Side-chain changes in a minibinder against a dynein light chain

The target is a dynein light chain from Ascaridoidea, a group of parasitic roundworms. Its binding site consists of a strand with exposed backbone, a neighboring helix and the adjoining loops.

Target sequence: MSGLSSEVTLSRQPRITLRNVEMNFEQALFAQAVAKEQIIAGNTNEKAIANALKSRFDERYGRCWQCIVGSSFGSFVTHSNNHFIYFYIDDFAVLLYKSA

Starting 72-residue minibinder: RIPLAIKVGGKVAARVMVDEEEGVVVLYSLNPRVNATYGEDVEKVGESWIKVRGKSAEEALDKAREIVRAAQ

Modelled complex:
Amino acid sequence: MSGLSSEVTLSRQPRITLRNVEMNFEQALFAQAVAKEQIIAGNTNEKAIANALKSRFDERYGRCWQCIVGSSFGSFVTHSNNHFIYFYIDDFAVLLYKSA
Amino acid sequence: RIPLAIKVGGKVAARVMVDEEEGVVVLYSLNPRVNATYGEDVEKVGESWIKVRGKSAEEALDKAREIVRAAQ
Repeated sequence: MSGLSSEVTLSRQPRITLRNVEMNFEQALFAQAVAKEQIIAGNTNEKAIANALKSRFDERYGRCWQCIVGSSFGSFVTHSNNHFIYFYIDDFAVLLYKSA
Repeated sequence: RIPLAIKVGGKVAARVMVDEEEGVVVLYSLNPRVNATYGEDVEKVGESWIKVRGKSAEEALDKAREIVRAAQ
């Protein structure tokens, strides 16, 4: 059904659920904002979303950020202190952290 | 999410992100008394991060203010 009108939902935002946050307020807010930008722009490519997050964080905060985006994955990583966030945006799980 | 500050005595005591659609406030504080708060409507999501749920965003924010005020 490709005929649905979208003009009625003017203020709909992607749903974010924070799951595990070890990150300062400004960086956590920025991670959510970048993820929202990707979803609102219609990006459904998990690697492209991960690349956007990693690239924006590397540019603003310096190397070496890592990002994984997917609907179902396990993970266990070592991160530098206070540089780790794990959250959902709609059905995408997002893991973003800075390597040591 | 809408970033806000909770002030006590004219000083910023905590920072919040308000989720109006979910009736949730995400509360950031370095105060250990805030971070030790627990209850049915409170979920810890990091060392300095708790999630506070209400029937509305306004109620959730009121709960967050009470948590912060009580921790002073």

The target's strand runs from I16 to E22, and its helix presents F25, E26, A28, L29, Q32 and K36. All structures and effects on binding come from a prediction model's assessment of the interface, not from measurement. Each step makes one change to the parent, the best design so far, and only an improvement is carried forward.

The first step is V26Y, in the binder's third strand, where valine rests against target L18. The variant is superior by the score and becomes the parent. Tyrosine keeps that packing and adds a hydrogen bond to the L18 backbone. Doing both jobs probably outweighs the loss of binder K51's bond to that backbone and the approach of binder R1 to the like-charged target K36.

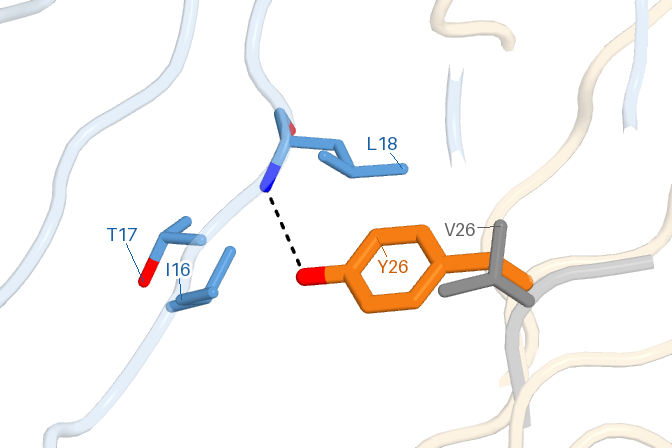
V26Y, with the old side chain in gray, the new one in orange and target I16, T17 and L18 in blue. These views use one predicted model apiece and draw its polar contacts as dashes; the discussion ignores those that don't recur across predictions.

W49M alters the fifth strand, where tryptophan touches target L18, V21, F25 and A28 and hydrogen-bonds to the backbone of target M23. The change is computed to be strongly unfavorable. Methionine retains only L18 and V21, and binder M17 shifts from target A28 to L18. A flexible chain apparently cannot replace a broad ring that reaches the helix and donates a hydrogen bond.

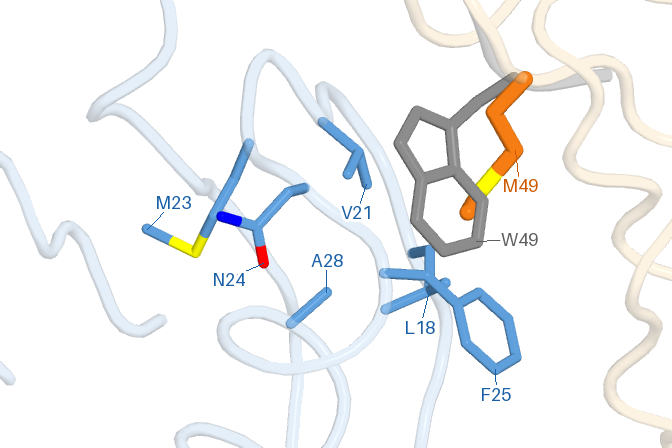
W49M among target L18, V21, M23, F25 and A28.

In the second strand, R15W replaces an arginine that lies against target F25 and forms a salt bridge with target E26. This variant is far inferior by the score. No reliable binding pose emerges, so its contacts are unknown, but losing the charge pair is a plausible cause.

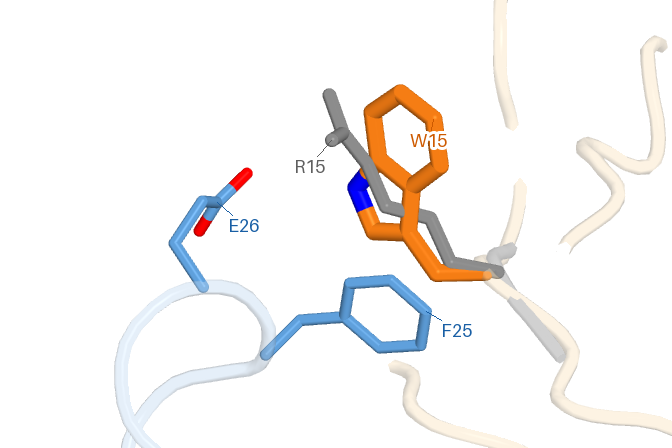
R15W laid onto the parent's pose, beside target F25 and E26.

M17H, in the same strand, changes a methionine nestled among target F25, A28 and L29. It is computed to be highly unfavorable. Histidine reaches only L29, and binder R1 loses its hydrogen bond to the backbone of target I16. A rigid, polar ring probably fits this hydrophobic helix face poorly.

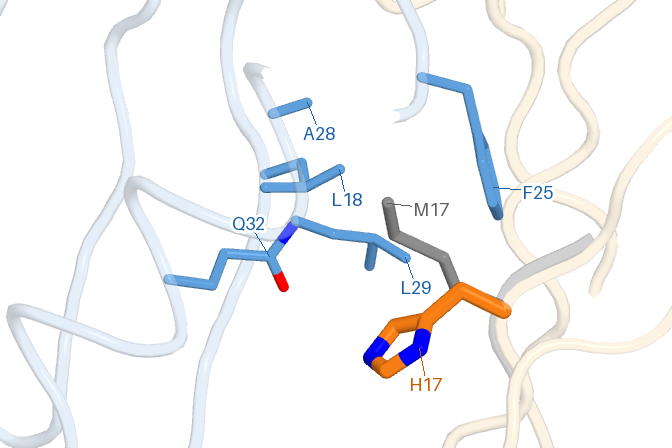
M17H facing target F25, A28 and L29.

Between those two positions, V16L enlarges a valine that only grazes target F25. The score is essentially level, so valine stays. Leucine is equally peripheral. Elsewhere, binder Y26 gains contact with target T17, while binder R1 loses both its bond to target I16 and its proximity to target K36, shifts that may cancel.

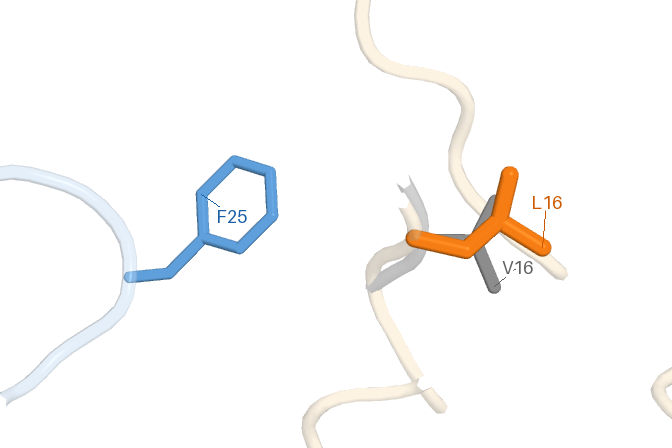
V16L near target F25.

E21V changes a binder loop glutamate that, in this parent, makes only glancing contact with target R15. It is computed to be neutral. The valine finds no consistent partner, and there was seemingly little to lose.

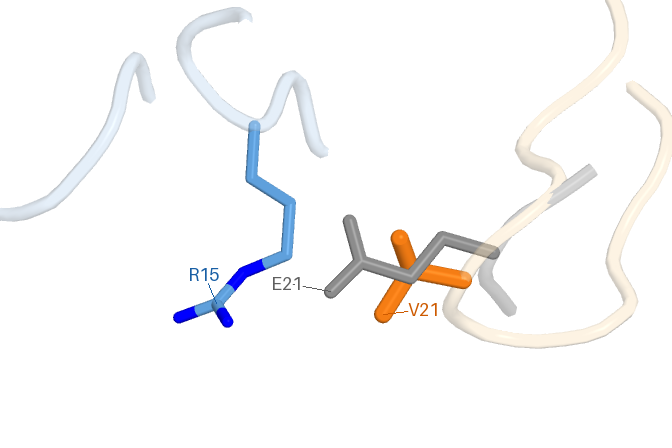
Binder E21V near target R15.

R15V puts a small, branched side chain in place of the binder arginine that engages target F25 and E26. By the score, the result is far inferior, and again the complex cannot be placed with confidence. Since large and small hydrophobic replacements both fare badly, arginine's combination of charge and reach probably matters.

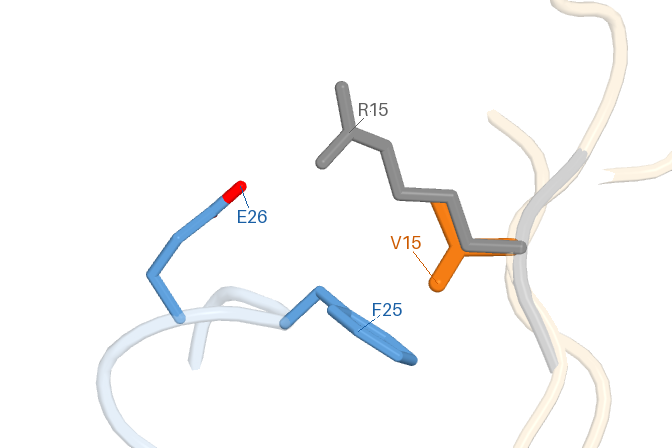
R15V laid onto the parent's pose, with target F25 and E26.

V45L lies in the fourth strand, where valine pairs with target V21 through a backbone hydrogen bond. The change is computed to be favorable and joins V26Y in the parent. Leucine preserves the pairing and also packs against target L18 and R19. Its extra length likely lets it bury surface that valine could not reach.

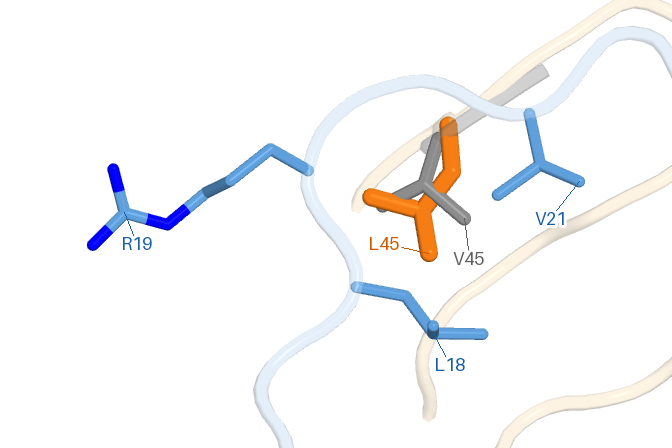
V45L alongside target L18, R19 and V21.

E47S changes a loop glutamate that hydrogen-bonds to target E22 through its backbone and leans on that residue despite their shared charge. The variant ties with the parent and is set aside. Serine keeps the backbone bond, removes the repulsion and adds a hydrogen bond, but the lost packing may offset these gains.

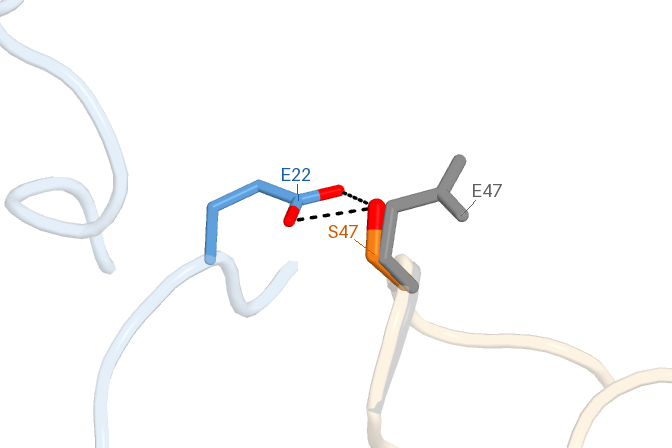
E47S beside target E22.

At the binder's N-terminus, R1M replaces an arginine that by now only brushes target I16, Q32 and K36. Superior by the score, this variant becomes the parent. Methionine settles onto target I16 and L18, although binder L45 loses touch with target R19. A nonpolar chain presumably suits these aliphatic residues better than a charged one.

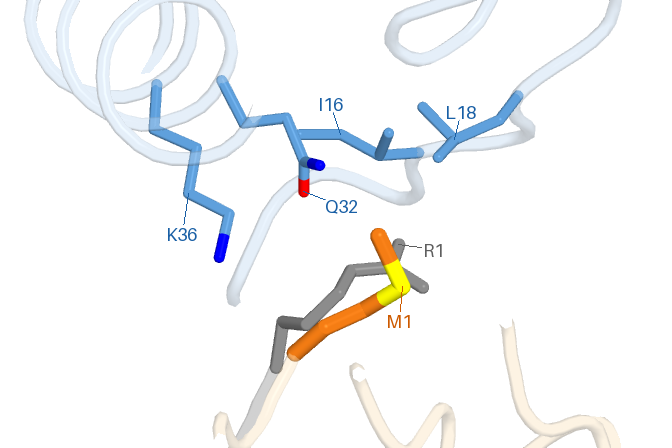
R1M with target I16, L18, Q32 and K36.

E21W revisits a binder loop glutamate, which in the current parent forms salt bridges with target R12 and R15. The computed effect is negligible, and glutamate remains. Tryptophan lies against target R15, perhaps trading exposed charge pairs for packing of similar worth.

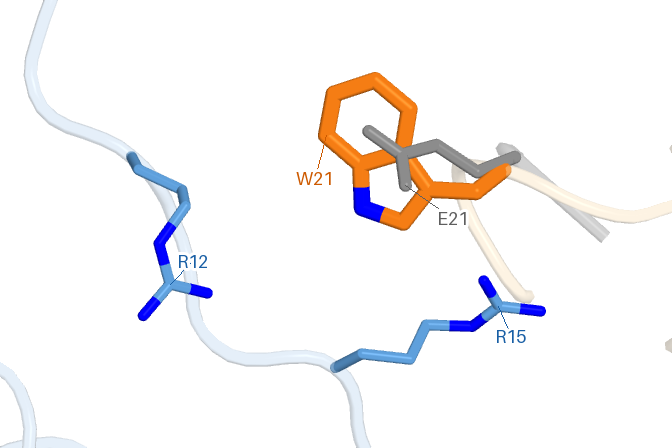
E21W near target R12 and R15.

Y28F removes the hydroxyl from a third-strand tyrosine that contacts target N24 and F25. The score hardly moves, so the parent stands. Phenylalanine makes the same contacts, suggesting that the ring provides whatever this position contributes.

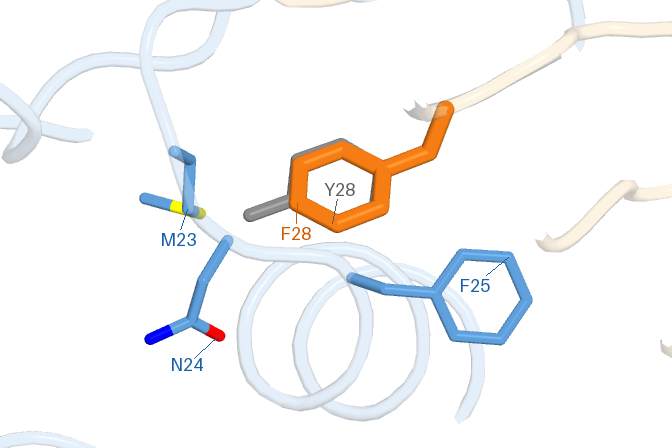
Y28F against target N24 and F25.

E22D shortens a binder loop glutamate that both packs against target R15 and forms a salt bridge with it. The change is computed to be neutral. Aspartate gives up the packing but holds the salt bridge, so the extra length appears dispensable.

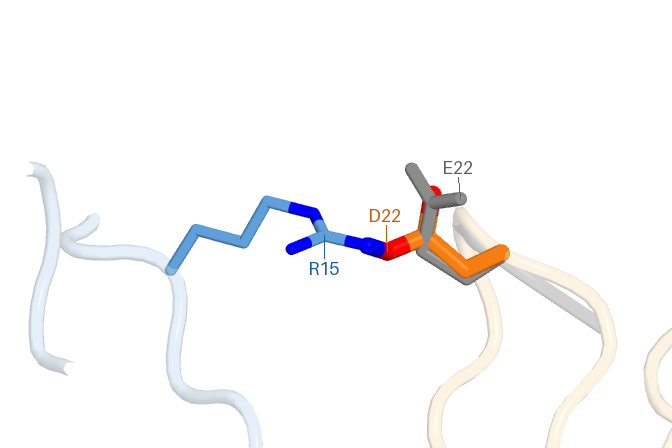
Binder E22D beside target R15.

E21D likewise shortens the adjacent binder glutamate, the partner of target R12 and R15. Variant and parent are comparable by the score. Aspartate loses both salt bridges and scarcely reaches target R15. Together with the valine and tryptophan results, this suggests that those bridges add little, as is common where water competes for charges.

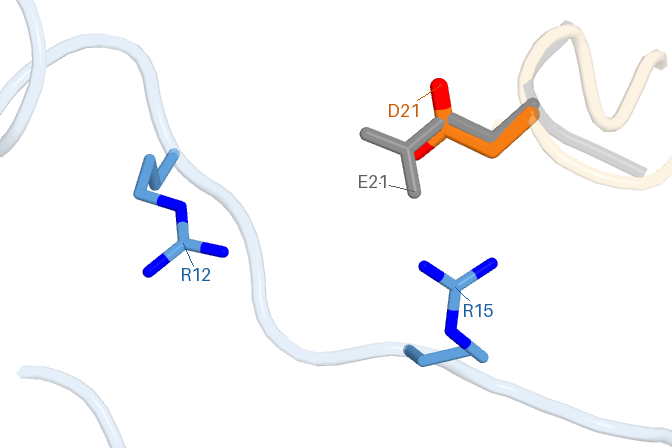
E21D with target R12 and R15.

E47M replaces the loop glutamate that rests on target E22 and bonds to it through the backbone. No appreciable difference is computed, and the change is dropped. Methionine keeps both interactions. The backbone bond persists with glutamate, serine and methionine alike, which may explain the position's tolerance.

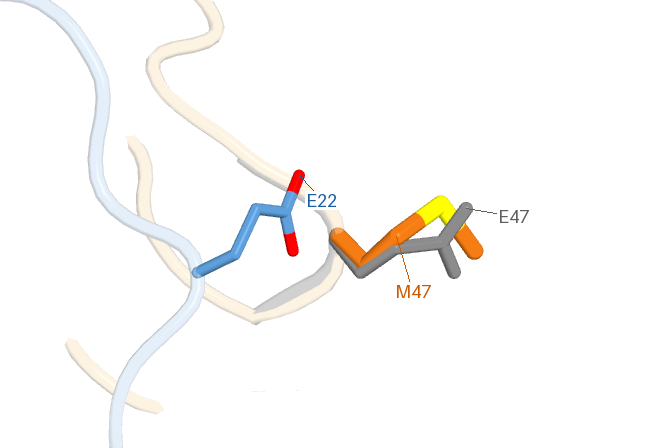
E47M next to target E22.

Y26K exchanges the third-strand tyrosine that covers target L18 and hydrogen-bonds to its backbone. The variant is inferior by the score. Lysine still touches L18 but makes no such bond, and binder M1 loses its own contact with L18. Valine also lacked the bond, so tyrosine's advantage probably comes from a rigid ring holding a donor in place.

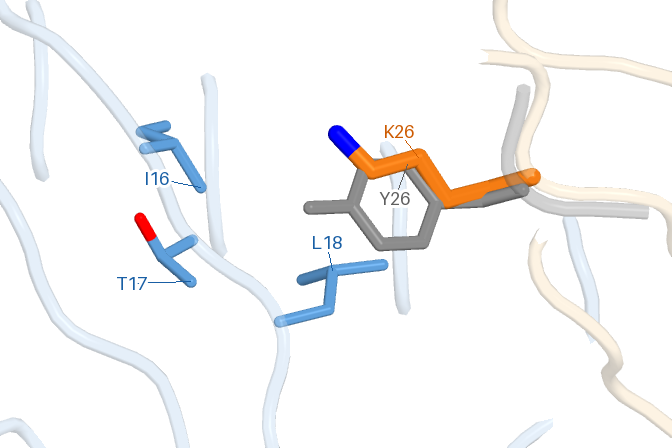
Y26K beside target I16, T17 and L18.

W49I places a branched aliphatic residue where tryptophan now spans target V21, F25 and A28 and bonds to the backbone of target M23. It is computed to be unfavorable. Isoleucine touches only V21, and binder M17 loses target A28. As with methionine here, the likely cost is the missing helix contact and hydrogen bond.

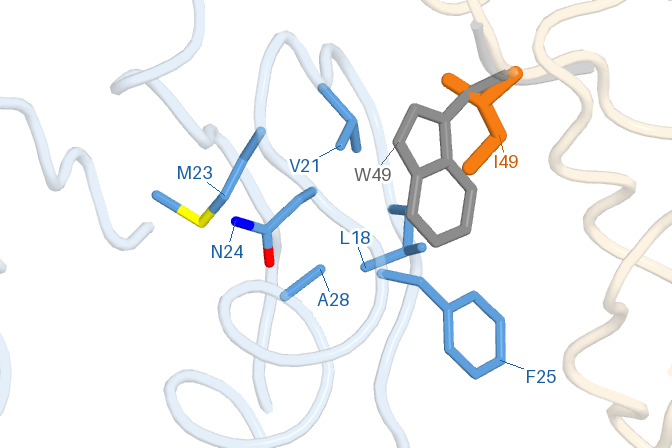
W49I among target V21, M23, F25 and A28.

G46N adds a side chain to a fourth-strand glycine that lightly contacts target V21 and E22. The result is far inferior by the score. Asparagine hydrogen-bonds to the backbone of target V21, but binder L45 loses both its pairing with that residue and its packing on target L18. Binder E22 also stops packing against target R15. The added bulk probably pries the paired strands apart.

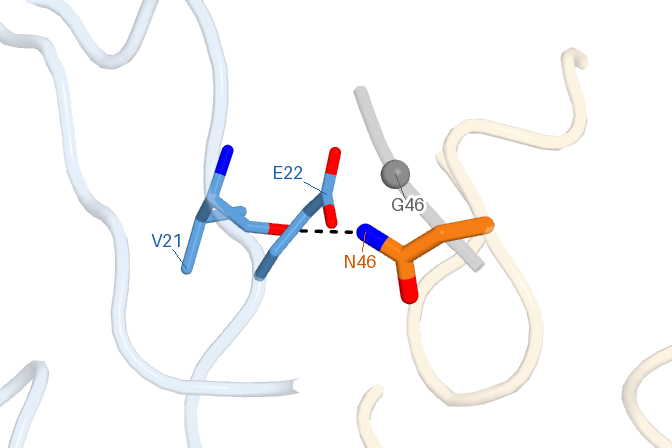
G46N beside target V21 and E22.

The best design overall carries V26Y, V45L and R1M. It is far superior to the start by the score, and its interface is predicted with confidence.

Final sequence: MIPLAIKVGGKVAARVMVDEEEGVVYLYSLNPRVNATYGEDVEKLGESWIKVRGKSAEEALDKAREIVRAAQ

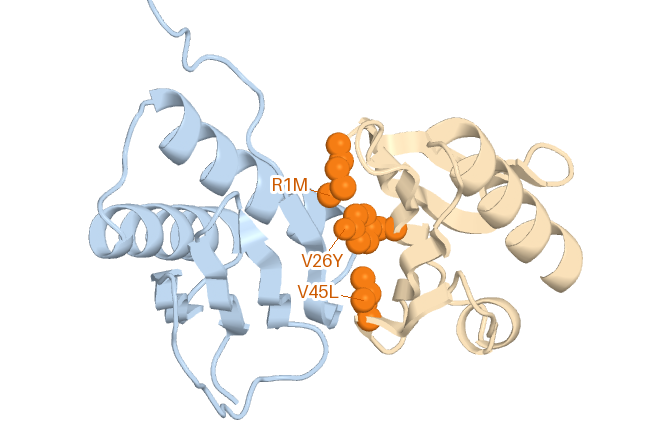
The final complex, with the target in pale blue, the binder in pale orange and the side chains from R1M, V26Y and V45L as orange spheres.

Along the target's strand, the predictions favor surrounding L18 with sizable, largely nonpolar side chains. Binder M1 also covers target I16, binder Y26 adds a hydrogen bond to the L18 backbone, and binder L45 pairs its own backbone with target V21. Toward the helix, they favor tryptophan at binder position 49 to span target V21, F25 and A28 and bond to M23, a flexible hydrophobic methionine at position 17, and arginine at position 15 to meet target F25 and E26.

Binder positions 16, 21, 22, 28 and 47 tolerate the changes tried without predicted gain, though only acidic residues are compared at 22 and only aromatic ones at 28. The predictions argue against hydrophobic replacements for binder R15, histidine at 17, lysine at 26, smaller aliphatic residues at 49, and a side chain such as asparagine at 46, where glycine appears to leave room for the strands to pair.